Interviewer: The target is a PepSY domain-containing protein from Alphaproteobacteria: MIRTGFAALALAGLTLPAGAMADTPPPPNAQPLSRIIATVEGSAQNLAYIEDVSWDDDGYWEVEYRTTEGREVEIRVDPVTGQNR

The starting nanobody, numbered sequentially like the target, is: AVQLQASGGGFVQPGGSLRLSCAASGFTFSDYDMGWFRQAPGKEREFVSFIYPDGIRIYYEDSVKGRFTISRDNSKNTVYLQMNSLRAEDTATYYCAASIFSVTPGRIRRQFYWGQGTQVTVSS

Here is the predicted structure of the unmutated complex.
């Protein structure tokens, strides 16, 4: 069931469809997106909530989040390692 | 339709306390992230606090940490904001928000649904 908040996305195995907005799917050895999101939530400085996650044709997840200071931050996350670029 | 009814605002002196409540209907409350935002005159709406469905993952804007406490009661479809040690700079209209991700191919995007605001005025 695709729905509802970070709690639903924290469940293992949630996979975004690689649809018409991306020409290059994530590689076969990519981590599940749910794990990447959990890593960002656990390591990002001053994160309040994630606003947007999108797959970029250059081969990374683009994650936008709101800080507890109210700023919007955008990071690029490697789909295999889960590390910021 | 998502409906959010915020209440509990009012006038209070600096150092005082207020408790805001937000009653929700028209959606499965336990599936939604909930939050409080505020907007002072002449300013943009700003994040105050956010709480996940588990009632445990909780986040605060830096200036309210230690003074404000967010909580939720999923059995009553209600989110609360306990505001202690209020300051003049806390004066604002406070908005309750319900939030959920929407999913499209290659993207997850957060959506917000807003209630009517409740006025909090902190003045001597």
């Amino acid at each position: 069931m695709i729905r509802t908040g970070f709690a639903a996305l924290a469940l293992a195995g949630l996979t975004l469809p690689a649809g018409a907005m991306a020409d290059t799917p994530p590689p076969p050895n990519a981590q599940p997106l749910s794990r990447i999101i959990a890593t960002v939530e656990g390591s990002a400085q001053n994160l309040a909530y994630i606003e947007d996650v999108s797959w970029d044709d250059d081969g990374y997840w683009e994650v936008e989040y709101r800080t507890t200071e109210g700023r919007e931050v955008e990071i690029r996350v490697d789909p295999v390692t889960g590390q910021n670029r | 339709a998502v409906q959010l009814q915020a209440s509990g605002g009012g006038f209070v002196q600096p150092g005082g306390s207020l408790r805001l409540s937000c009653a929700a209907s028209g959606f499965t409350f336990s599936d939604y992230d909930m939050g409080w935002f505020r907007q002072a005159p002449g300013k943009e709406r700003e994040f105050v606090s956010f709480i996940y469905p588990d009632g445990i993952r909780i986040y605060y804007e830096d200036s309210v940490k230690g003074r404000f406490t967010i909580s939720r009661d999923n059995s009553k479809n209600t989110v609360y904001l306990q505001m202690n040690s209020l300051r003049a700079e806390d004066t604002a209209t406070y908005y309750c928000a319900a939030s959920i991700f929407s999913v499209t191919p290659g993207r997850i995007r957060r959506q917000f649904y807003w209630g009517q605001g409740t006025q909090v005025t902190v003045s001597s």

Designer: Every structure and every effect on binding here is computed, not measured.

Interviewer: The first variant is Ser102Val+Ile108Val, in the binder's CDR3. Ser102 has no regular partner, while Ile108 rests against target Leu16 and Leu33 and shares a backbone hydrogen bond with Val53. Does binding get worse or better?

Designer: Better, the predictions say, so this becomes the template for further mutations. Val102 finds no partner either, and Val108 keeps only the backbone bond. The binder shifts, and its Arg109 loses a salt bridge to target Asp52. These losses don't explain the gain.

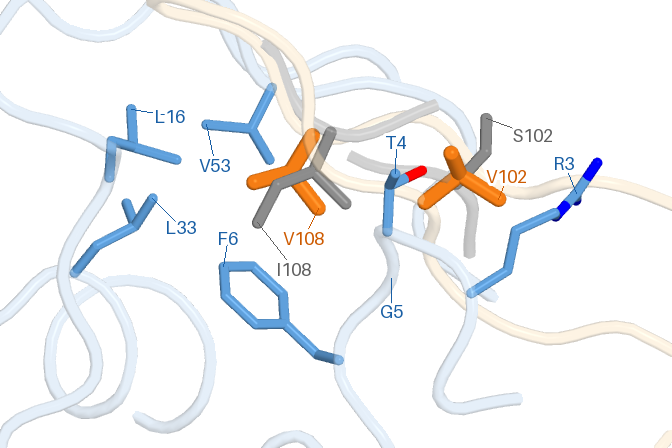
Ser102Val+Ile108Val with target Leu16, Leu33 and Val53, showing old side chains in gray, new ones in orange and target residues in blue. Dashes in these pictures mark polar contacts in a single prediction; some don't hold up in repeat predictions, and the text doesn't count them.

Interviewer: In Tyr32Phe+Phe50Tyr, CDR1's Tyr32 starts without a lasting contact, and CDR2's Phe50 lies against target Tyr49. Is this a stronger binder than the template, or a weaker one?

Designer: A stronger one, as modelled, and both mutations carry forward. Phe32 stays off the target and Tyr50 still meets Tyr49, so the contacts give no reason to credit either mutation.

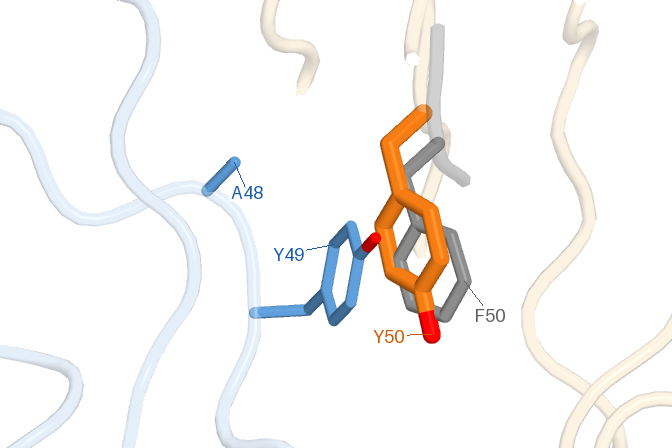
Phe50Tyr with target Ala48 and Tyr49.

Interviewer: Pro53Ser replaces a CDR2 proline that has no consistent target contact. Is it going to bind worse?

Designer: No, it is predicted to bind better, and it joins the template. Ser53 doesn't engage the target, but its neighbour Tyr52 now leans on target Tyr49. Removing proline's backbone constraint may let the loop place that ring better.

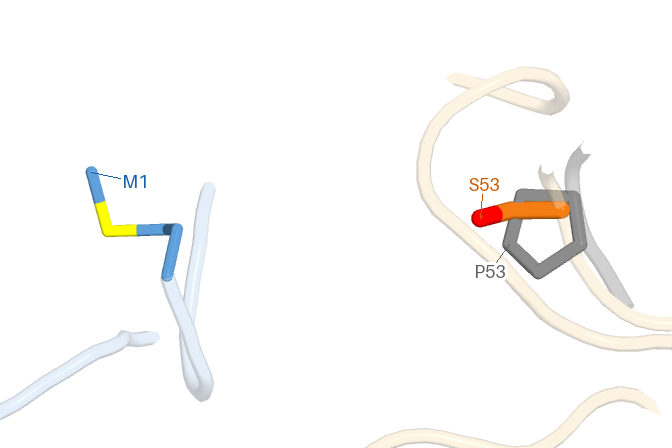
Pro53Ser with target Met1.

Interviewer: Thr104Tyr+Arg107Phe changes CDR3, where Thr104 grazes target Leu16 and Pro17, and Arg107 forms a salt bridge with target Asp52. Does binding go up, go down or stay flat?

Designer: Far down, by prediction, so the template stands. The variant has no reliable placement from which to read contacts. Phenylalanine cannot offer Asp52 a polar partner, which may matter, as may the bulk of Tyr104.

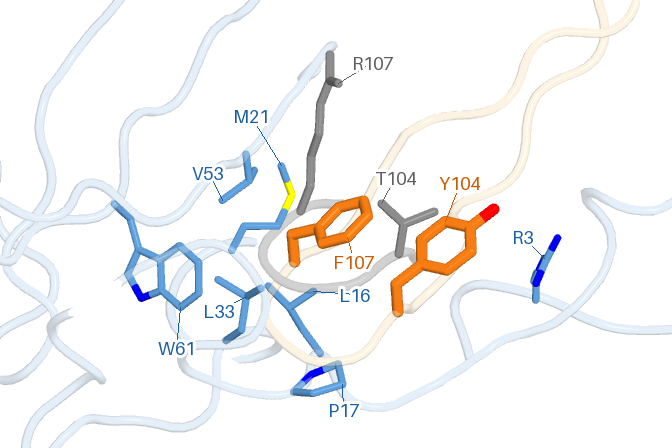
Thr104Tyr+Arg107Phe laid onto the template's pose, with target Leu16, Pro17 and Val53.

Interviewer: Consider Ile100Glu+Arg110Leu in CDR3. Ile100 touches target Ala10. Arg110 lies along target Tyr49 and Glu51, hydrogen-bonding to the backbones of Ile50 and Glu51. Would the complex be more or less stable?

Designer: Much less stable, computationally, with no trustworthy binding arrangement, so neither is kept. Leucine cannot make arginine's side-chain hydrogen bonds, and glutamate puts charge at a nonpolar contact. Either could be responsible.

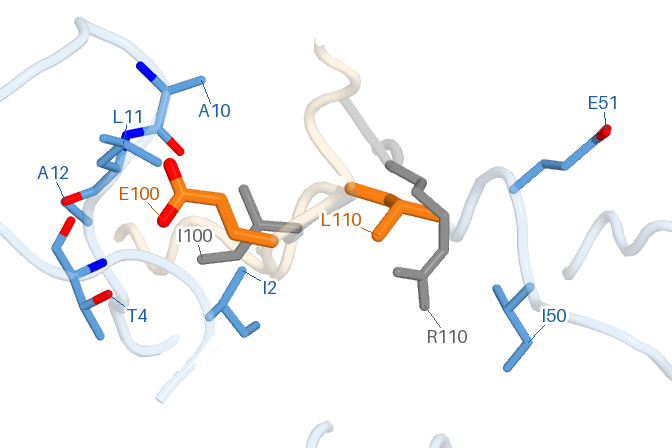
Ile100Glu+Arg110Leu laid onto the template's pose, with target Ala10, Ile50 and Glu51.

Interviewer: Binder Tyr52 hydrogen-bonds to the backbone of target Ala48 and rests on Tyr49, while CDR3's Gln111 has no regular partner. Would Tyr52Ile+Gln111Val disrupt binding?

Designer: Yes, predicted binding is badly disrupted, and the pair is dropped. Neither new residue holds the target, and the binder shifts. Its Phe47 replaces its Tyr59 against target Thr68, and its Arg109 meets target Asp52. Losing Tyr52's ring and hydrogen bond is a plausible cause, though Val111 may contribute.

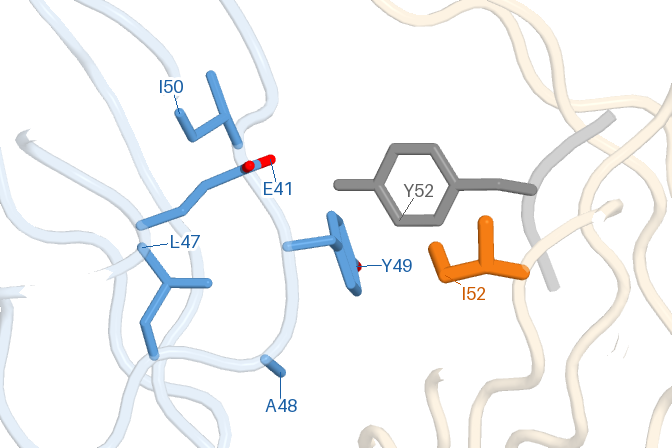
Tyr52Ile with target Ala48 and Tyr49.

Interviewer: Gly26Leu adds a side chain at a CDR1 position outside the interface. Does binding get worse or better?

Designer: Most likely neither, according to the prediction. Leu26 also stays clear of the target, which probably explains the indifference. The template keeps glycine.

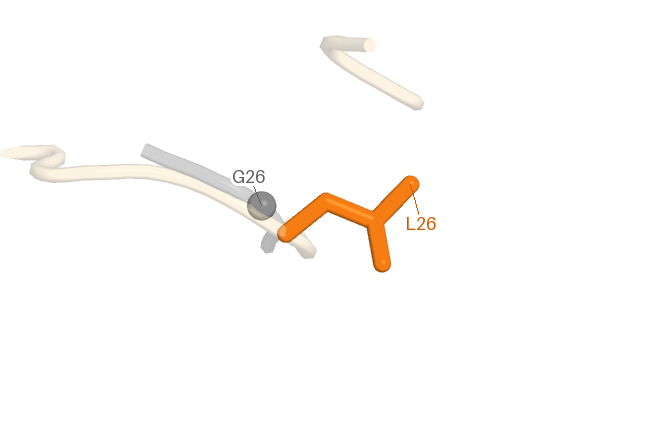
Gly26Leu, with no target residue near enough to draw.

Interviewer: Phe101Tyr+Phe112Met alters two CDR3 rings. Phe101 sits against target Ile37 and Ile50, and Phe112 against target Tyr49. Stronger or weaker than the template?

Designer: Weaker, as computed, so it is set aside. Both positions keep their partners, and Tyr101 adds a hydrogen bond to target Glu41. Binder Phe47 and Val108 also reach target Thr68 and Ile37, respectively. Perhaps burying a hydroxyl is costly, or methionine fits Tyr49 less well than a ring, but the contacts alone don't explain the decline.

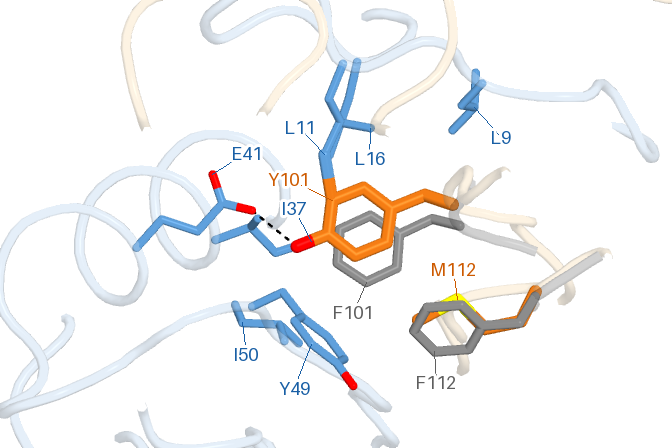
Phe101Tyr+Phe112Met with target Ile37, Glu41, Tyr49 and Ile50, the old binder laid onto the new pose.

Interviewer: In Phe27Tyr+Arg110Lys, CDR1's Phe27 has no target partner, while Arg110 engages the target's strand from Tyr49 to Glu51. Will this bind worse?

Designer: Yes, worse is the prediction, and the template is unchanged. Tyr27 remains unengaged. Lys110 keeps its packing and backbone bond with Glu51 but loses Tyr49 and the hydrogen bond to Ile50. That suggests positive charge alone cannot replace arginine.

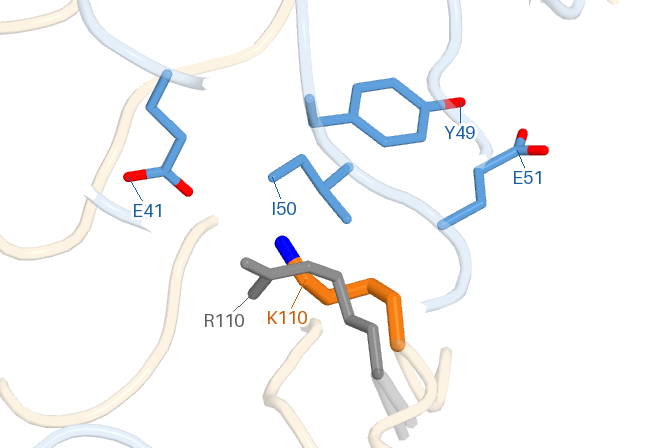
Arg110Lys with target Tyr49, Ile50 and Glu51.

Interviewer: Thr104Gly+Gln111Lys replaces the threonine that brushes target Leu16 and Pro17, and a glutamine with no lasting contact. Is binding up, down or flat?

Designer: Sharply down in the prediction, so both are discarded. Gly104 skims target Phe6 and Ala20, and Lys111 finds no partner. The binder moves, losing the packing of its Asp62 on target Glu69 and its Arg107 on target Asp52. Either mutation might alter the shape of CDR3.

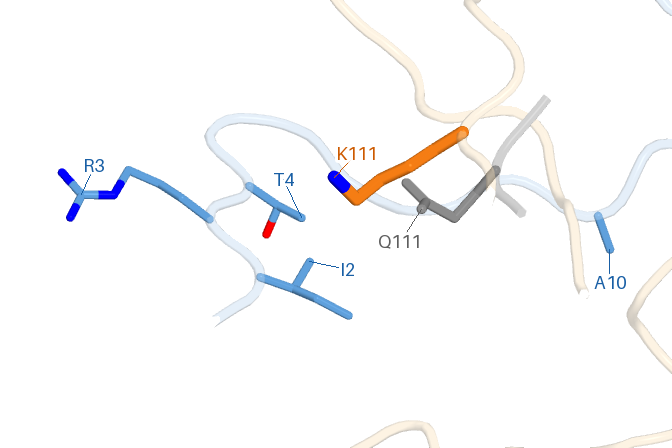
Gln111Lys with target Ile2, Arg3, Thr4 and Ala10.

Interviewer: Binder Phe32 is off the interface, and Arg107 has its salt bridge to target Asp52. With Phe32Trp+Arg107Ser, would the complex be more or less stable?

Designer: Less stable, as modelled, and neither carries forward. Trp32 makes no regular contact, and Ser107 touches target Ser54 instead of Asp52. Binder Val103 and Val108 pick up target Leu9 and Leu33, respectively, but binder Asp62 loses a hydrogen bond to target Thr68. The lost polar contacts may outweigh the added packing.

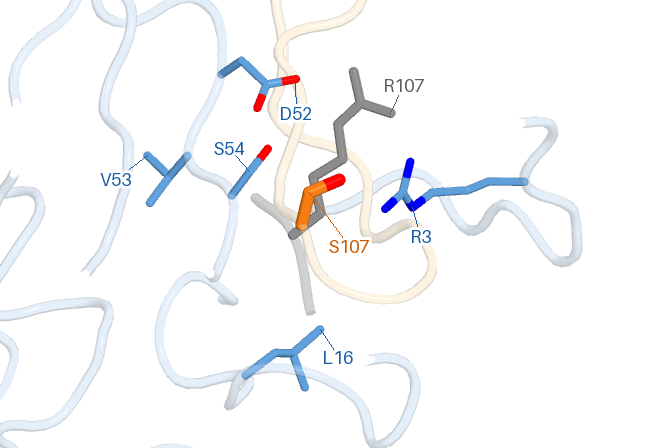
Arg107Ser with target Asp52 and Ser54.

Interviewer: Tyr50Phe+Arg107His changes the ring resting on target Tyr49 and the arginine paired with target Asp52. Would it disrupt binding?

Designer: No, it enhances predicted binding and becomes the template. Phe50 still meets Tyr49, while His107 hydrogen-bonds to Asp52 and fits against both it and target Ser54. A salt bridge thus seems dispensable if a polar contact remains, although neither mutation's contribution is isolated.

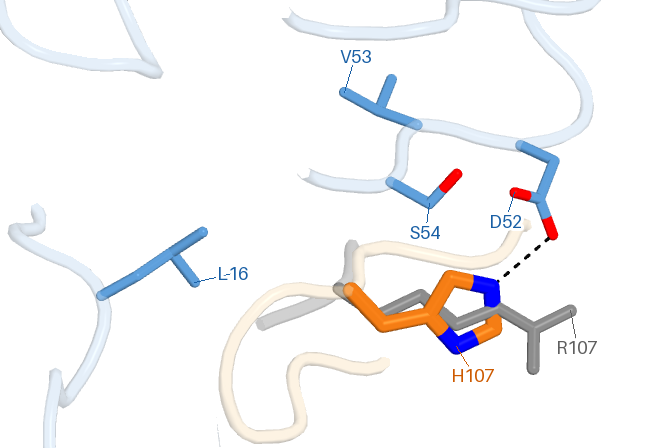
Arg107His with target Asp52, Val53 and Ser54.

Interviewer: Now take Arg110Lys alone. The arginine lies against target Tyr49 and Glu51 and bonds to the backbones of Ile50 and Glu51. Does binding get worse or better?

Designer: Far worse, the prediction says, so arginine stays. Lys110 touches all three residues and keeps the backbone bond with Glu51, but the hydrogen bond to Ile50 disappears. Both lysine variants lack that bond, suggesting that arginine's broad guanidinium group suits this stretch of backbone.

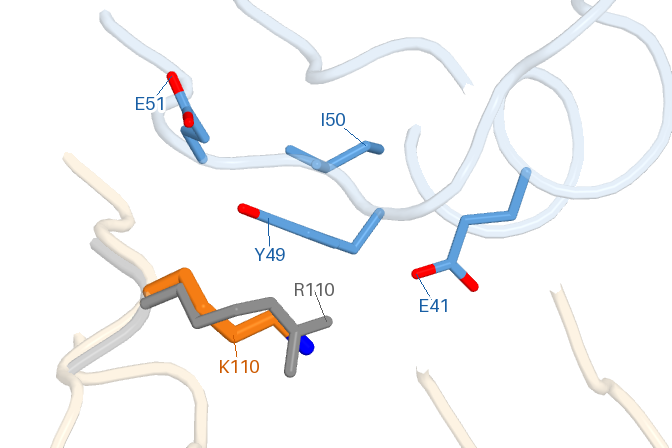
Arg110Lys with target Glu41, Tyr49, Ile50 and Glu51.

Interviewer: Tyr52Lys+Tyr113Thr replaces the tyrosine holding target Ala48 and Tyr49, plus a CDR3 tyrosine with no regular partner. A stronger binder or a weaker one?

Designer: A much weaker one, by computation, and it isn't kept. Lys52 trades those contacts for a salt bridge to target Glu41, while Thr113 stays unengaged. The binder repositions, and its Phe101 leaves target Ile37. The new charge pair appears to be a poor substitute for Tyr52's interactions, though Thr113 could share the blame.

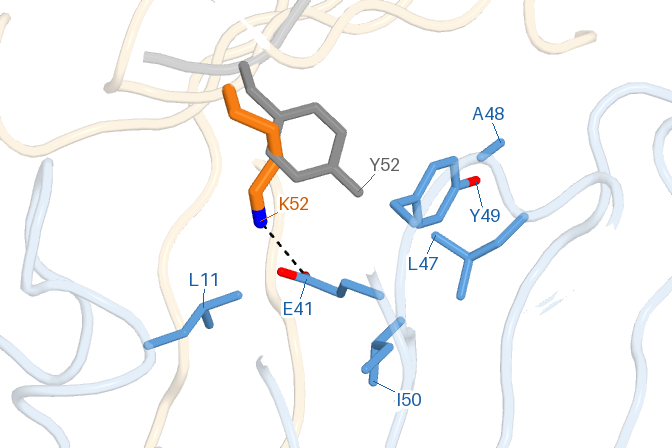
Tyr52Lys with target Glu41, Ala48 and Tyr49.

Interviewer: Val102Ile slightly enlarges a CDR3 residue that has no consistent target contact. Is it going to bind worse?

Designer: No, it is expected to bind about equally, and valine stays. Ile102 only brushes target Arg3, probably too lightly to matter.

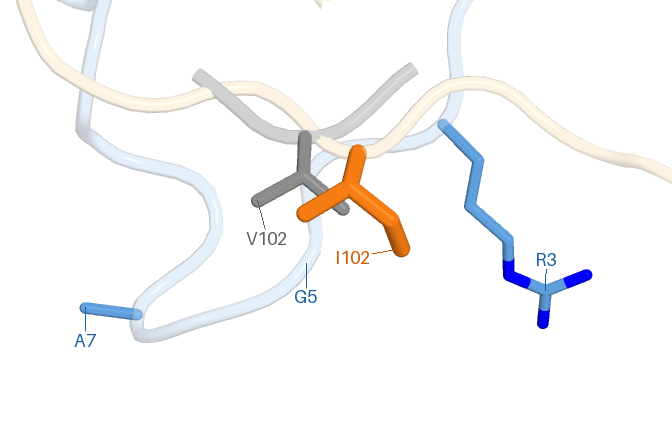
Val102Ile with target Arg3, Gly5 and Ala7.

Interviewer: In the current template, neither Ile100 nor Val102 holds onto the target. With Ile100Leu+Val102Tyr, is binding up, down or flat?

Designer: Steeply down, as predicted, so the template stands. Leu100 has no partner, and Tyr102 just grazes target Thr15. The binder shifts, and packing is lost between its Phe101 and target Ile37, and between its His107 and target Asp52. The altered side chains may displace the loop.

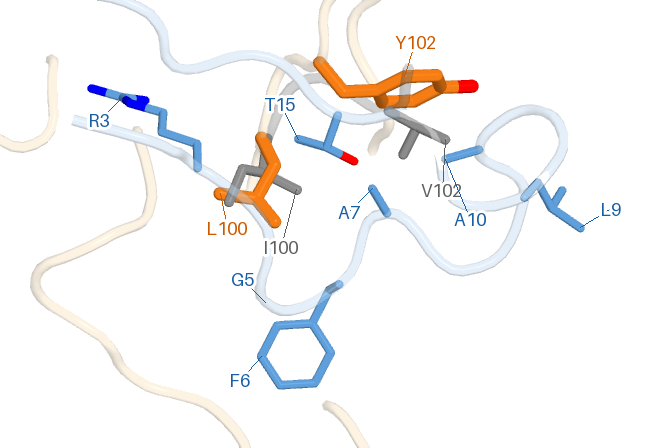
Ile100Leu+Val102Tyr with target Phe6, Ala10 and Thr15, the old binder laid onto the new pose.

Interviewer: Binder Gln111 still has no regular target contact. If Gln111Trp goes in alone, is the complex more or less stable?

Designer: Far less stable in the prediction, with no dependable placement of the binder, so glutamine remains. Contacts can't explain this, but a bulky ring between binder Arg110 and Phe112 might distort the segment that presents them.

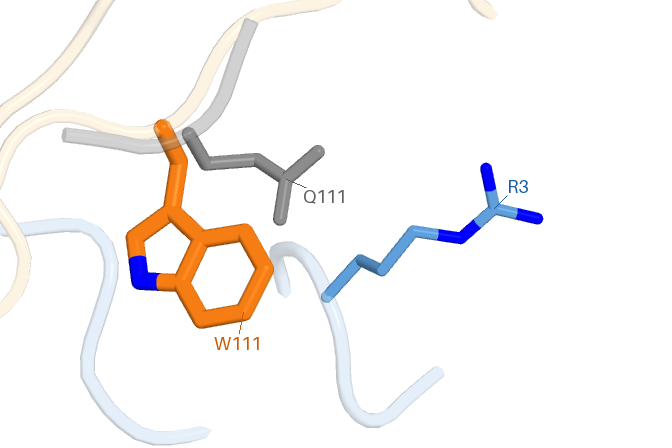
Gln111Trp laid onto the template's pose, with target Arg3.

Interviewer: Binder Tyr52 engages target Ala48 and Tyr49, and CDR3's Val103 rests against target Leu16. Would Tyr52Ile+Val103Ile disrupt binding?

Designer: Yes, modelled binding suffers severely, and both are left out. Ile52 loses its partners, and Ile103 only skims target Phe6, Ala7, Leu9 and Leu14. Binder Phe47 and Tyr59 gain target Thr68 and Leu47, respectively, but binder Asp62 loses its backbone bond to Thr68 and its packing on target Glu69. Removing Tyr52 is again the likely problem, though it is never changed alone.

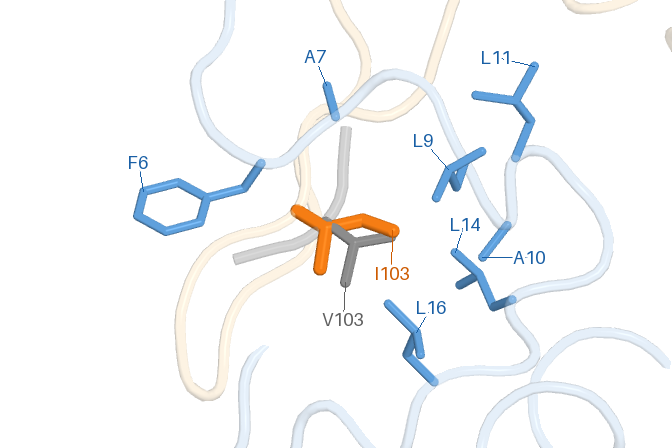
Val103Ile with target Phe6, Leu9, Leu14 and Leu16.

Interviewer: Val102Trp puts a large ring where valine has no lasting contact. Does binding get worse or better?

Designer: Worse, by prediction, so valine is retained. Trp102 reaches target Gly5, but accommodating its bulk may cost more than that contact returns.

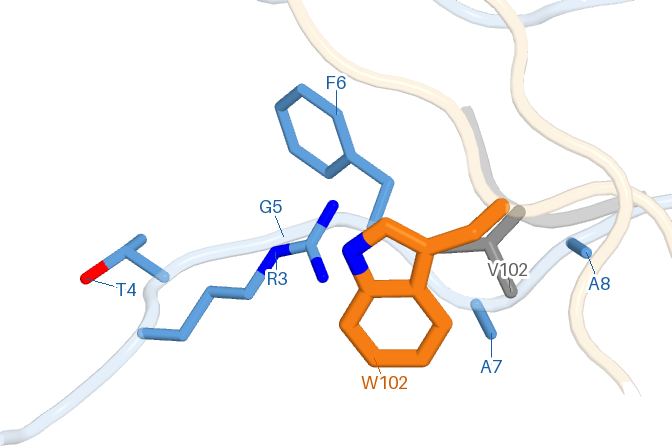
Val102Trp with target Thr4, Gly5 and Phe6.

Interviewer: Which variant ranks best overall?

Designer: The template carrying Tyr32Phe+Pro53Ser+Ser102Val+Arg107His+Ile108Val, with position 50 back at phenylalanine. It has a confidently modelled interface and is predicted to bind far better than the start. Its sequence is: AVQLQASGGGFVQPGGSLRLSCAASGFTFSDFDMGWFRQAPGKEREFVSFIYSDGIRIYYEDSVKGRFTISRDNSKNTVYLQMNSLRAEDTATYYCAASIFVVTPGHVRRQFYWGQGTQVTVSS

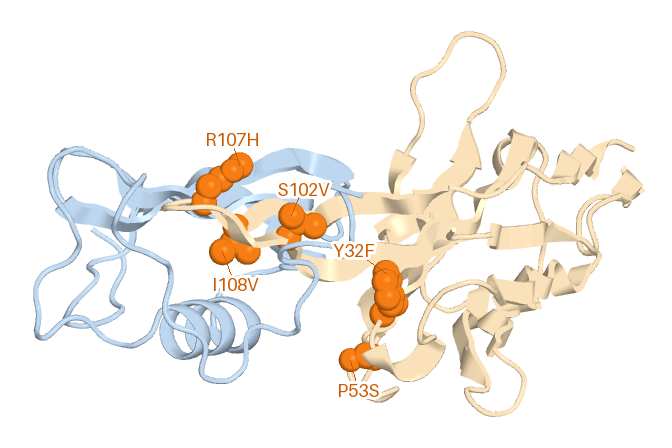
The whole final complex, with the target in pale blue, the binder in pale orange and side chains that differ from the start as orange spheres.

Interviewer: What does this target want from a binder?

Designer: The predictions favor a CDR3 that runs along the target's strand, with binder Gly106, Val108 and Arg110 making backbone hydrogen bonds to target Trp55, Val53 and Glu51. Arginine at 110 has the clearest support, probably because it also bonds to the backbone of target Ile50. Position 107 seems to need a polar side chain that reaches target Asp52, such as histidine.

They also favor aromatic rings around target Tyr49, supplied by binder Phe37, Phe47, Phe50, Phe112 and Tyr52, the last adding a hydrogen bond to target Ala48. Beside it, serine is preferred to proline at binder position 53. Nonpolar Phe101 and Val108 cover Ile37 on the target's helix, and binder Val103 meets target Leu16. Binder Arg57 pairs with target Glu41, and binder Asp62 bonds to target Thr68, though no mutation tests either.

The predictions argue against lysine at binder position 110, against replacing Tyr52 and against large rings at 102 or 111. Thr104 and Gln111 look safest unchanged, although most of that evidence comes from paired mutations. An added contact is no guarantee of better predicted binding, and residues with little contact of their own may still keep the loops in shape.